Editing a nanobody against a plasmid maintenance killer protein

The target is the plasmid maintenance system killer protein of Posidoniimonas corsicana.

Target sequence: MEVRHVDSDLEDAERNPEYRGALDRKRLRDFRKVMNVLRQVSNETELLRFRSLNYERLKGKRKHEHSVRTNKQWRLIFEIEKRGGPNNNVLVIKGIEDYH

The binder is a nanobody of 124 residues, starting from this sequence: QVQLVESGGGLVQAGGSLRLSCAASERTSSLGMMGWFRQAPGKEREFVAAISASGRTTDYADSVKGRFTISRDNNKNTISLQMNSLKPEDTAVYYCAASRLHGLSVDEDTFKHWGQGTQVTVSS

A model of the two together, with the target as the first chain:
């Protein structure tokens, strides 16, 4: 899917092999692995095929947000911009949070 | 257990400047995103500015763009809000807020930790 970052540090973390910022090496590797999957899928419903990602829509006041797990402790938060077809949506990467 | 303490509020004339500070009881680098909100009497609390954990990305409410600057100093465990060209409509209680989100969001519900606020009054 098309991806847009709202945080330039996370964009740098995904794309820059010389990245030195907020994510340690383990979180960086897990983040990049998940971002590779997000860029490969045609739409968000395909994320359900990846059991380890535990794709879910958040609830309550956060129901516009979606998450995938990067590991047992951290999850990636994104929003979906609709563009007029199920394969044209854009993932807007909001950040990574501890979901415990 | 995270405590946020604002300072630097006060009375200032329209067109003047003021700098707010917020001290955190934890290292600001471990808190993730931080920001400022404000609430005028009888109004809902509104977003003012946010800064990412790294300090590389900022966002502002349209009403303050070009006048206010948020900054972050992780060595001092503080964030600041430089407020220039102040207007009477900027009069409010200003709250420091923090999230454990490593990213950027202007959504108030993402901010889990709040200070008690500091009064800013802009006289005409």
């Amino acid at each position: 899917m098309e991806v847009r970052h709202v945080d330039s540090d996370l964009e740098d973390a995904e794309r820059n092999p010389e990245y030195r910022g907020a994510l340690d090496r383990k979180r960086l590797r897990d983040f990049r692995k998940v971002m590779n999957v997000l860029r490969q899928v045609s739409n968000e419903t395909e994320l359900l095929r990846f059991r380890s990602l535990n794709y879910e829509r958040l609830k309550g006041k956060r129901k516009h947000e979606h998450s995938v797990r990067t590991n047992k402790q951290w999850r990636l938060i994104f929003e979906i911009e609709k563009r007029g077809g199920p394969n044209n949506n854009v993932l807007v990467i909001k950040g990574i949070e501890d979901y415990h | 257990q995270v405590q946020l303490v604002e300072s630097g509020g006060g009375l200032v004339q329209a067109g003047g400047s003021l700098r707010l500070s917020c001290a955190a009881s934890e290292r600001t680098s471990s808190l993730g995103m931080m920001g400022w909100f404000r609430q005028a009497p009888g109004k809902e609390r509104e977003f003012v500015a946010a800064i990412s954990a790294s300090g590389r990305t900022t966002d502002y409410a349209d009403s303050v763009k070009g006048r206010f600057t948020i900054s972050r100093d992780n060595n001092k465990n503080t964030i600041s809000l430089q407020m220039n060209s102040l207007k009477p409509e900027d009069t409010a209680v200003y709250y420091c807020a923090a999230s454990r989100l490593h990213g950027l969001s202007v959504d108030e519900d993402t901010f889990k930790h709040w200070g008690q606020g500091t009064q800013v009054t802009v006289s005409s």

Numbering runs sequentially along each chain, without an antibody scheme. The target site includes a strand from Lys94 to Glu97 with Ile77 nearby, an acidic patch around Asp7 and Asp9, and loops bearing Ala22, Lys61, Arg62, His64 and Glu65. The nanobody's CDR2 loop meets the acidic patch, while CDR3 lies along the strand. All structures and binding effects described here are computed predictions, not measurements. Each variant is made from the best binder so far, called the template.

1. The first edit puts serine in place of Thr57, a CDR2 residue that rests on target Asp7 and hydrogen-bonds to Asp7 and Ser8. With serine, the binder is predicted to bind about as tightly, and the template stays. Ser57 keeps these contacts, suggesting that threonine's methyl group is dispensable.

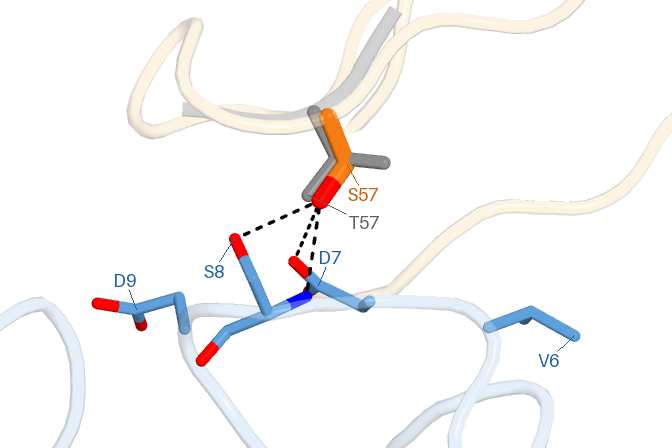
Serine (orange) in place of binder Thr57 (gray), with target Asp7, Ser8 and Asp9 (blue). The close-ups each come from a single predicted structure, whose polar contacts are dashed; some don't hold up in repeat predictions, and the text doesn't count them.

2. This variant has threonine in place of Asp107, which hydrogen-bonds from CDR3 to target His64. Predicted binding after the edit is stronger, and the variant becomes the template. Thr107 only grazes target Arg62, but the binder shifts: its Ser54 gains a hydrogen bond to target Asp9, its Arg56 loses salt bridges to target Asp9 and Asp12, and its Leu101 meets target Ile96 and Glu97. Removing a negative charge near target Glu65 may help, although the shift obscures the cause.

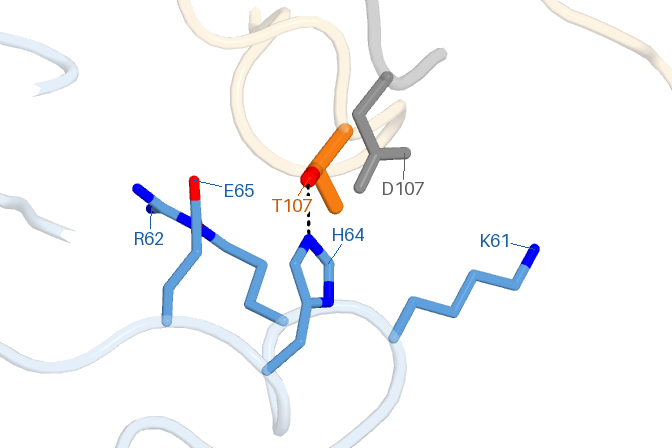
Threonine in place of Asp107, with target Arg62, His64 and Glu65.

3. Next comes lysine in place of Glu108, a CDR3 residue with no lasting target contact. The result is a looser predicted binder than the template, and it is set aside. No reliable bound arrangement emerges, though repulsion from target Lys61 is a plausible cause.

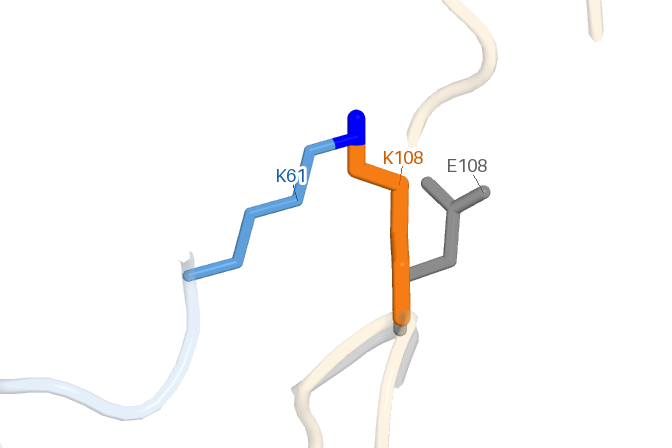
Lysine in place of Glu108, overlaid on the template's pose, with target Lys61.

4. Tyrosine goes in place of Thr110, which brushes target Glu97 from CDR3. The predicted affinity trails the template's by a wide margin, so threonine stays. The variant cannot be placed confidently, perhaps because the ring finds no room among target Arg62, Glu65, Ile77 and Glu97.

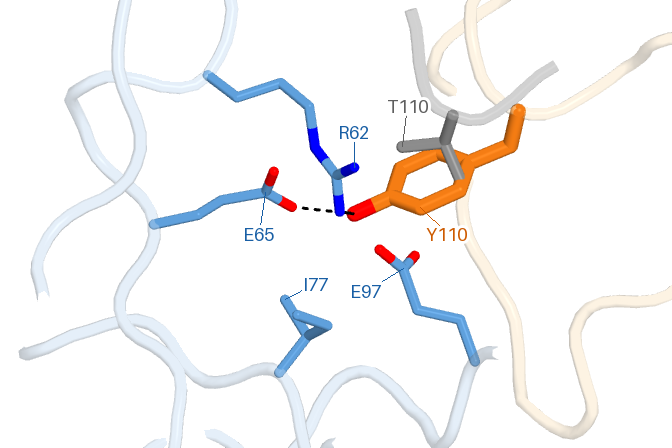
Tyrosine in place of Thr110, with target Arg62, Glu65, Ile77 and Glu97.

5. In CDR2, aspartate goes in place of Ser54, which hydrogen-bonds to target Asp9. With this edit, the binder is expected to bind far less tightly, and serine is kept. The bound pose is uncertain, but exchanging a hydrogen-bond donor for a carboxylate probably repels the target's aspartate.

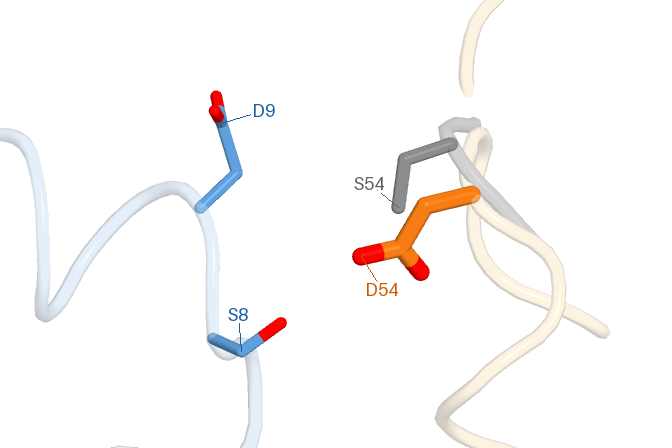
Aspartate in place of Ser54, with target Ser8 and Asp9.

6. This variant carries phenylalanine in place of Leu101, a CDR3 residue lying against target Ile96 and Glu97. Modelled binding is stronger, and the edit is carried forward. The ring spans target Ile77 and the strand from Lys94 to Glu97, and its broad face probably covers this surface better. Elsewhere, binder Arg56 regains its salt bridge to target Asp9, while binder Gly103 loses a backbone hydrogen bond to target Asp7.

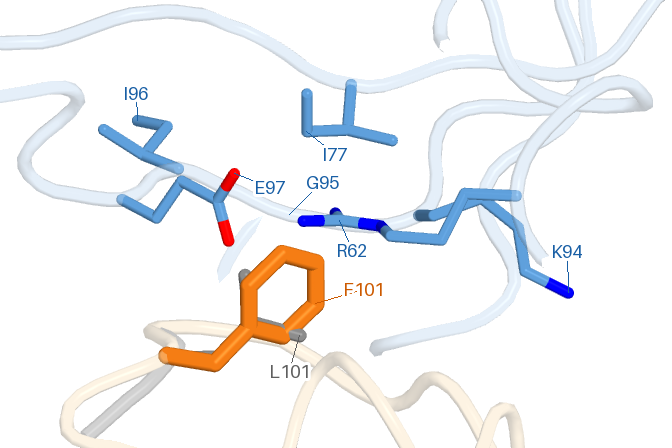
Phenylalanine in place of Leu101, with target Ile77 and Lys94 through Glu97.

7. Here the edit is proline in place of Leu104, whose backbone in CDR3 hydrogen-bonds to that of target Lys94. The result is a far looser predicted binder than the template, and it is dropped. No dependable pose is found. Proline lacks an amide hydrogen and restricts the backbone, so it probably disrupts the pairing.

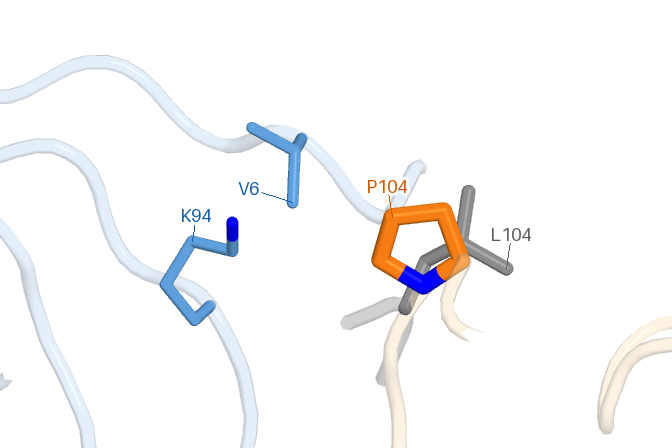
Proline in place of Leu104, with target Val6 and Lys94.

8. Tryptophan now goes in place of Leu104, the backbone partner of target Lys94. The computed affinity trails that of the template, which is retained. The pairing survives, but binder Thr57 loses hydrogen bonds to target Asp7 and the Ser8 backbone, and binder Thr107 loses one that it makes to target His64 in the current template. The bulky indole may nudge both loops out of position.

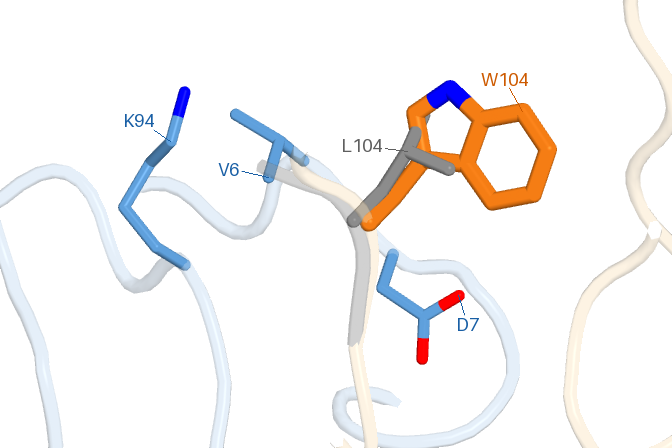
Tryptophan in place of Leu104, with target Val6, Asp7 and Lys94.

9. The next edit is alanine in place of Asp109, a CDR3 residue resting against target Lys61 and Arg62. With alanine, the binder is predicted to bind more tightly and becomes the template. Ala109 keeps only the contact with target Arg62, and binder Ser105 loses a hydrogen bond to target Glu65. These contacts do not explain the gain. Possibly the aspartate paid to shed water without earning a salt bridge.

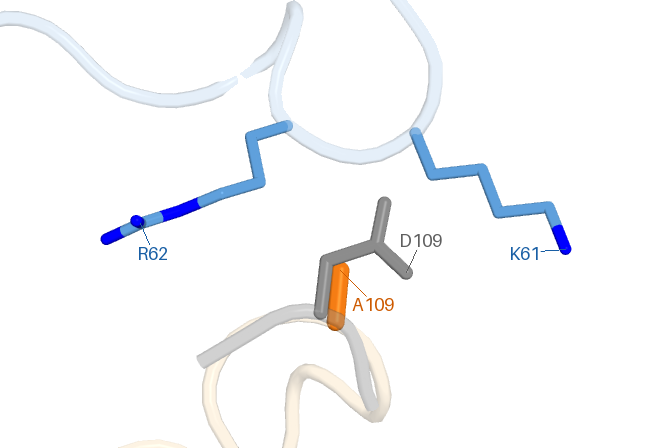
Alanine in place of Asp109, with target Lys61 and Arg62.

10. Serine goes in place of Thr110, which lightly touches target Arg62, Glu65 and Glu97. Predicted binding after this edit is much weaker, so the template stands. Ser110 makes the same faint contacts, leaving the loss unexplained. Since tyrosine also fares badly, threonine's compact, branched shape may support the loop.

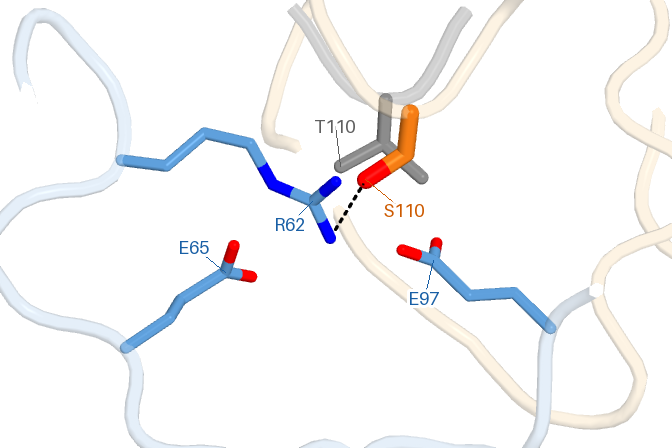
Serine in place of Thr110, with target Arg62, Glu65 and Glu97.

11. Under evaluation here is arginine in place of Thr57, the hydrogen-bond partner of target Asp7 and Ser8. The variant is modelled as a far looser binder than the template and is discarded. It has no trustworthy pose. Although arginine complements the patch's charge, this position probably needs a small hydroxyl side chain, as serine and threonine both provide.

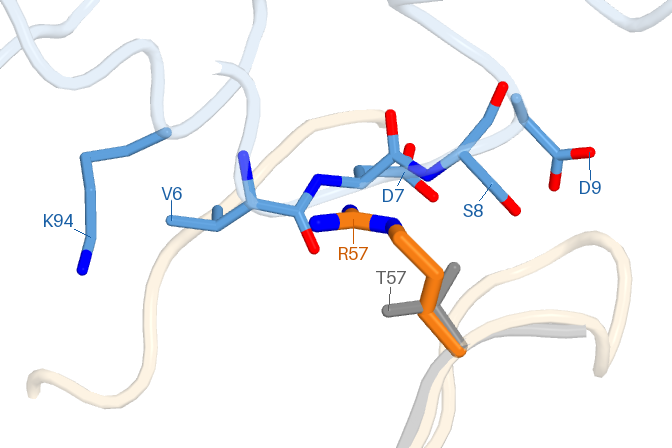
Arginine in place of Thr57, overlaid on the template's pose, with target Asp7, Ser8 and Asp9.

12. This variant has proline in place of Ser52, a CDR2 residue that grazes target Asp7 and Asp9. Its expected affinity falls far below the template's, and serine remains. The binder's placement is uncertain, but proline may distort the loop that presents binder Ser54, Arg56 and Thr57.

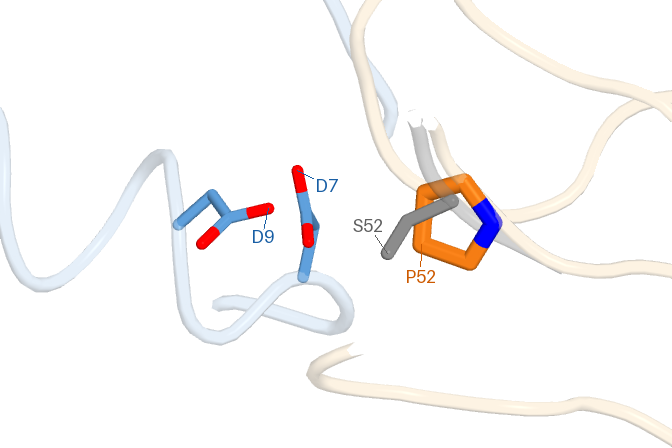
Proline in place of Ser52, overlaid on the template's pose, with target Asp7 and Asp9.

13. In CDR3, glycine goes in place of Ser105, which skims target Glu65 and Lys94. With glycine, the binder is predicted to bind far less tightly, and the edit is dropped. Gly105 makes no persistent contact, binder Thr107 loses its hold on target His64, and binder Lys112 moves away from target Arg62. Serine may help hold this stretch in shape.

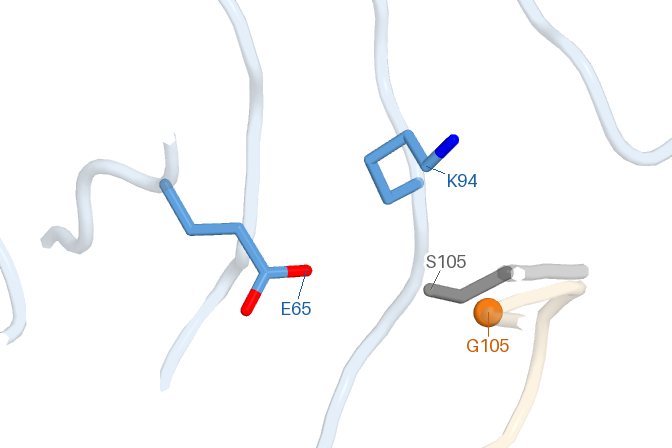
Glycine in place of Ser105, with target Glu65 and Lys94.

14. Next is histidine in place of Phe101, which covers target Ile77, Lys94, Gly95 and Glu97. Computed binding is much weaker, so phenylalanine stays. His101 keeps most of the packing and even adds hydrogen bonds to target Glu97 and the Lys94 backbone. These probably fail to repay the cost of burying a smaller, more polar ring.

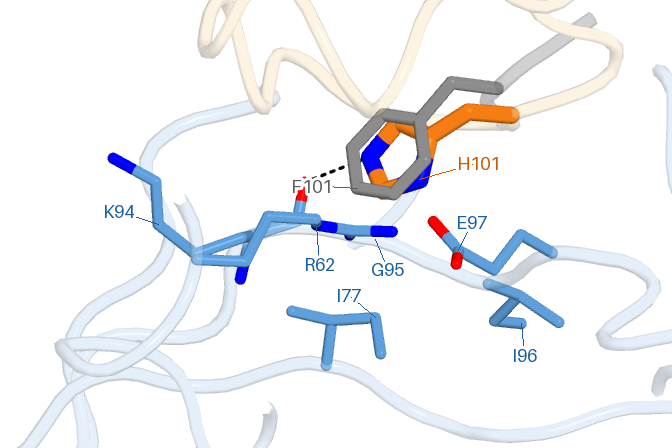
Histidine in place of Phe101, with target Ile77 and Lys94 through Glu97.

15. The edit here is leucine in place of His102, a CDR3 residue paired backbone to backbone with target Ile96. The result is a tighter predicted binder than the template and replaces it. Leu102 preserves the pairing and also rests against target Ala22, suggesting that a nonpolar side chain suits this corner.

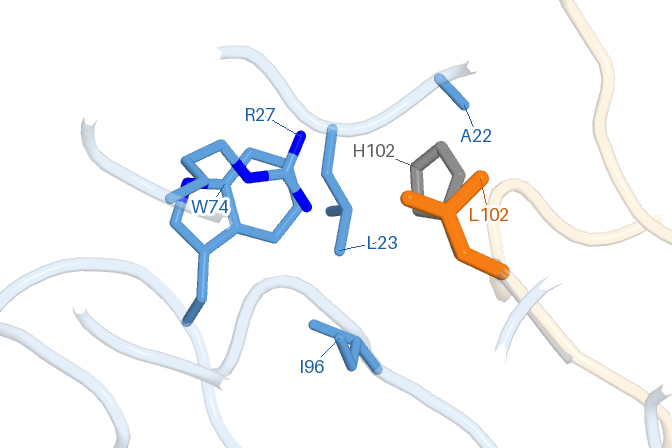
Leucine in place of His102, with target Ala22, Leu23 and Ile96.

16. Isoleucine goes in place of Phe101, whose ring lies across target Ile77, Lys94, Gly95 and Glu97. The modelled affinity lags far behind the template's, and the edit is not kept. The binder shifts, bringing Ile101 against target Trp74 and Ile96. Binder Ser52 and Ala53 gain bonds to the target's acidic patch, while binder Ser54, Arg56 and Thr57 lose bonds there. A smaller, branched side chain seems unable to seat the loop as the flat ring does.

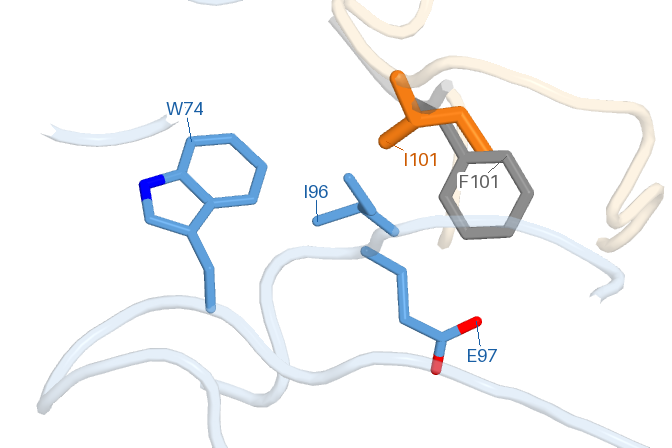
Isoleucine in place of Phe101, with the template overlaid on the new pose, beside target Trp74, Ile96 and Glu97.

17. This variant has phenylalanine in place of Leu104, which pairs with the backbone of target Lys94. With this edit, the binder is expected to bind about as tightly, and the template is unchanged. The pairing persists, binder Ser105 settles against target Lys94, binder Thr57 loses some contact with target Asp7 and Ser8, and binder Lys112 parts from target Arg62. The backbone probably matters most here, provided the side chain is less bulky than tryptophan.

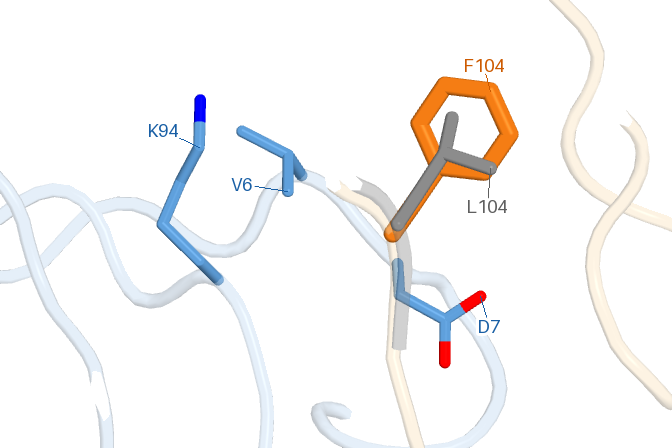
Phenylalanine in place of Leu104, with target Val6, Asp7 and Lys94.

18. Asparagine goes in place of Leu102, which touches target Ala22 and pairs with target Ile96. Predicted binding after the edit is far weaker, and leucine is retained. No convincing pose emerges, but a polar amide plausibly suits these partly nonpolar surroundings poorly, consistent with leucine's advantage over histidine.

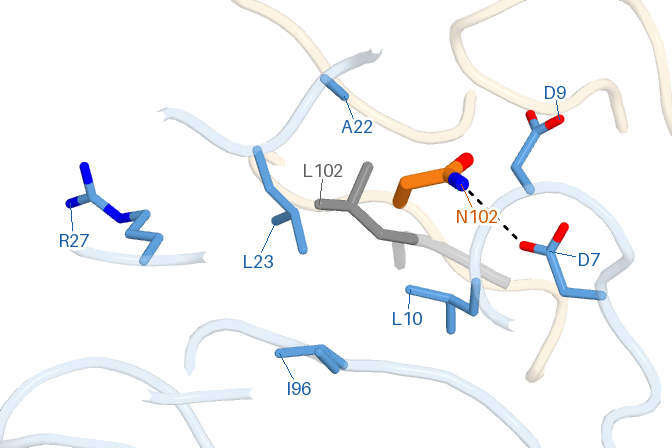
Asparagine in place of Leu102, with target Leu10, Ala22, Leu23 and Ile96.

19. Under evaluation is alanine in place of Ser105, which lightly contacts target Glu65 and Lys94. The variant is a far looser predicted binder than the template and is set aside. Ala105 keeps those light contacts, but binder Thr107 again loses its hydrogen bond and packing with target His64. Glycine and alanine both lack serine's hydroxyl, so that group may organize the loop.

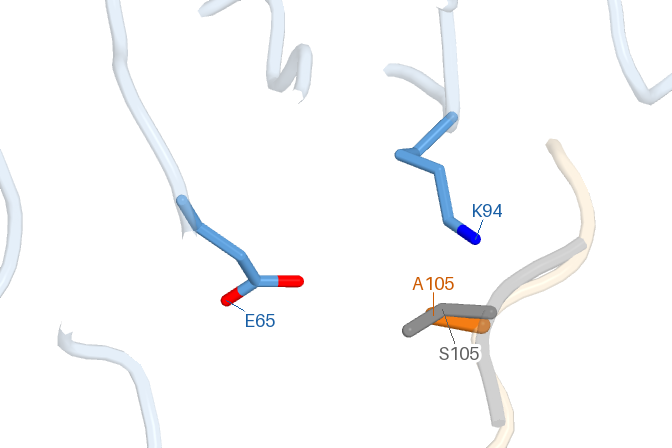
Alanine in place of Ser105, with target Glu65 and Lys94.

The best design is variant 15, which combines phenylalanine in place of Leu101, leucine in place of His102, threonine in place of Asp107 and alanine in place of Asp109. It is predicted to bind far more tightly than the starting nanobody, through a confidently modelled interface.

Final sequence: QVQLVESGGGLVQAGGSLRLSCAASERTSSLGMMGWFRQAPGKEREFVAAISASGRTTDYADSVKGRFTISRDNNKNTISLQMNSLKPEDTAVYYCAASRFLGLSVTEATFKHWGQGTQVTVSS

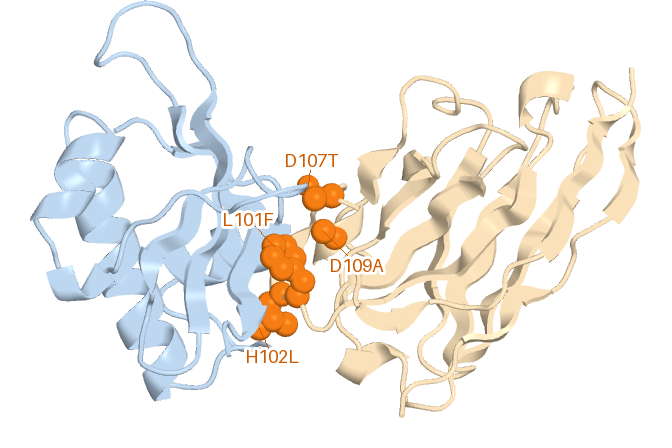
The final complex, with the target pale blue, the binder pale orange and the side chains that differ from the start as orange spheres.

Against this target, the predictions favor a CDR3 whose backbone at positions 102 and 104 pairs with target Ile96 and Lys94. They favor a nonpolar aromatic ring at binder position 101 over target Ile77 and the strand, leucine at 102 toward target Ala22, and leucine or phenylalanine at 104. Beside target His64 and Arg62, the binder's neutral Thr107 and Ala109 are preferred to aspartates. In CDR2, Ser54, Arg56 and a small hydroxyl side chain at 57 engage the target's acidic patch.

The predictions disfavor proline at binder positions 52 and 104, histidine or isoleucine at 101, asparagine at 102, and very large side chains at 57, 104 and 110. They also disfavor introducing a charge beside a like charge on the target, as at binder positions 54 and 108. Finally, they favor keeping binder Ser105 and Thr110, where even small edits are costly despite only light contact with the target.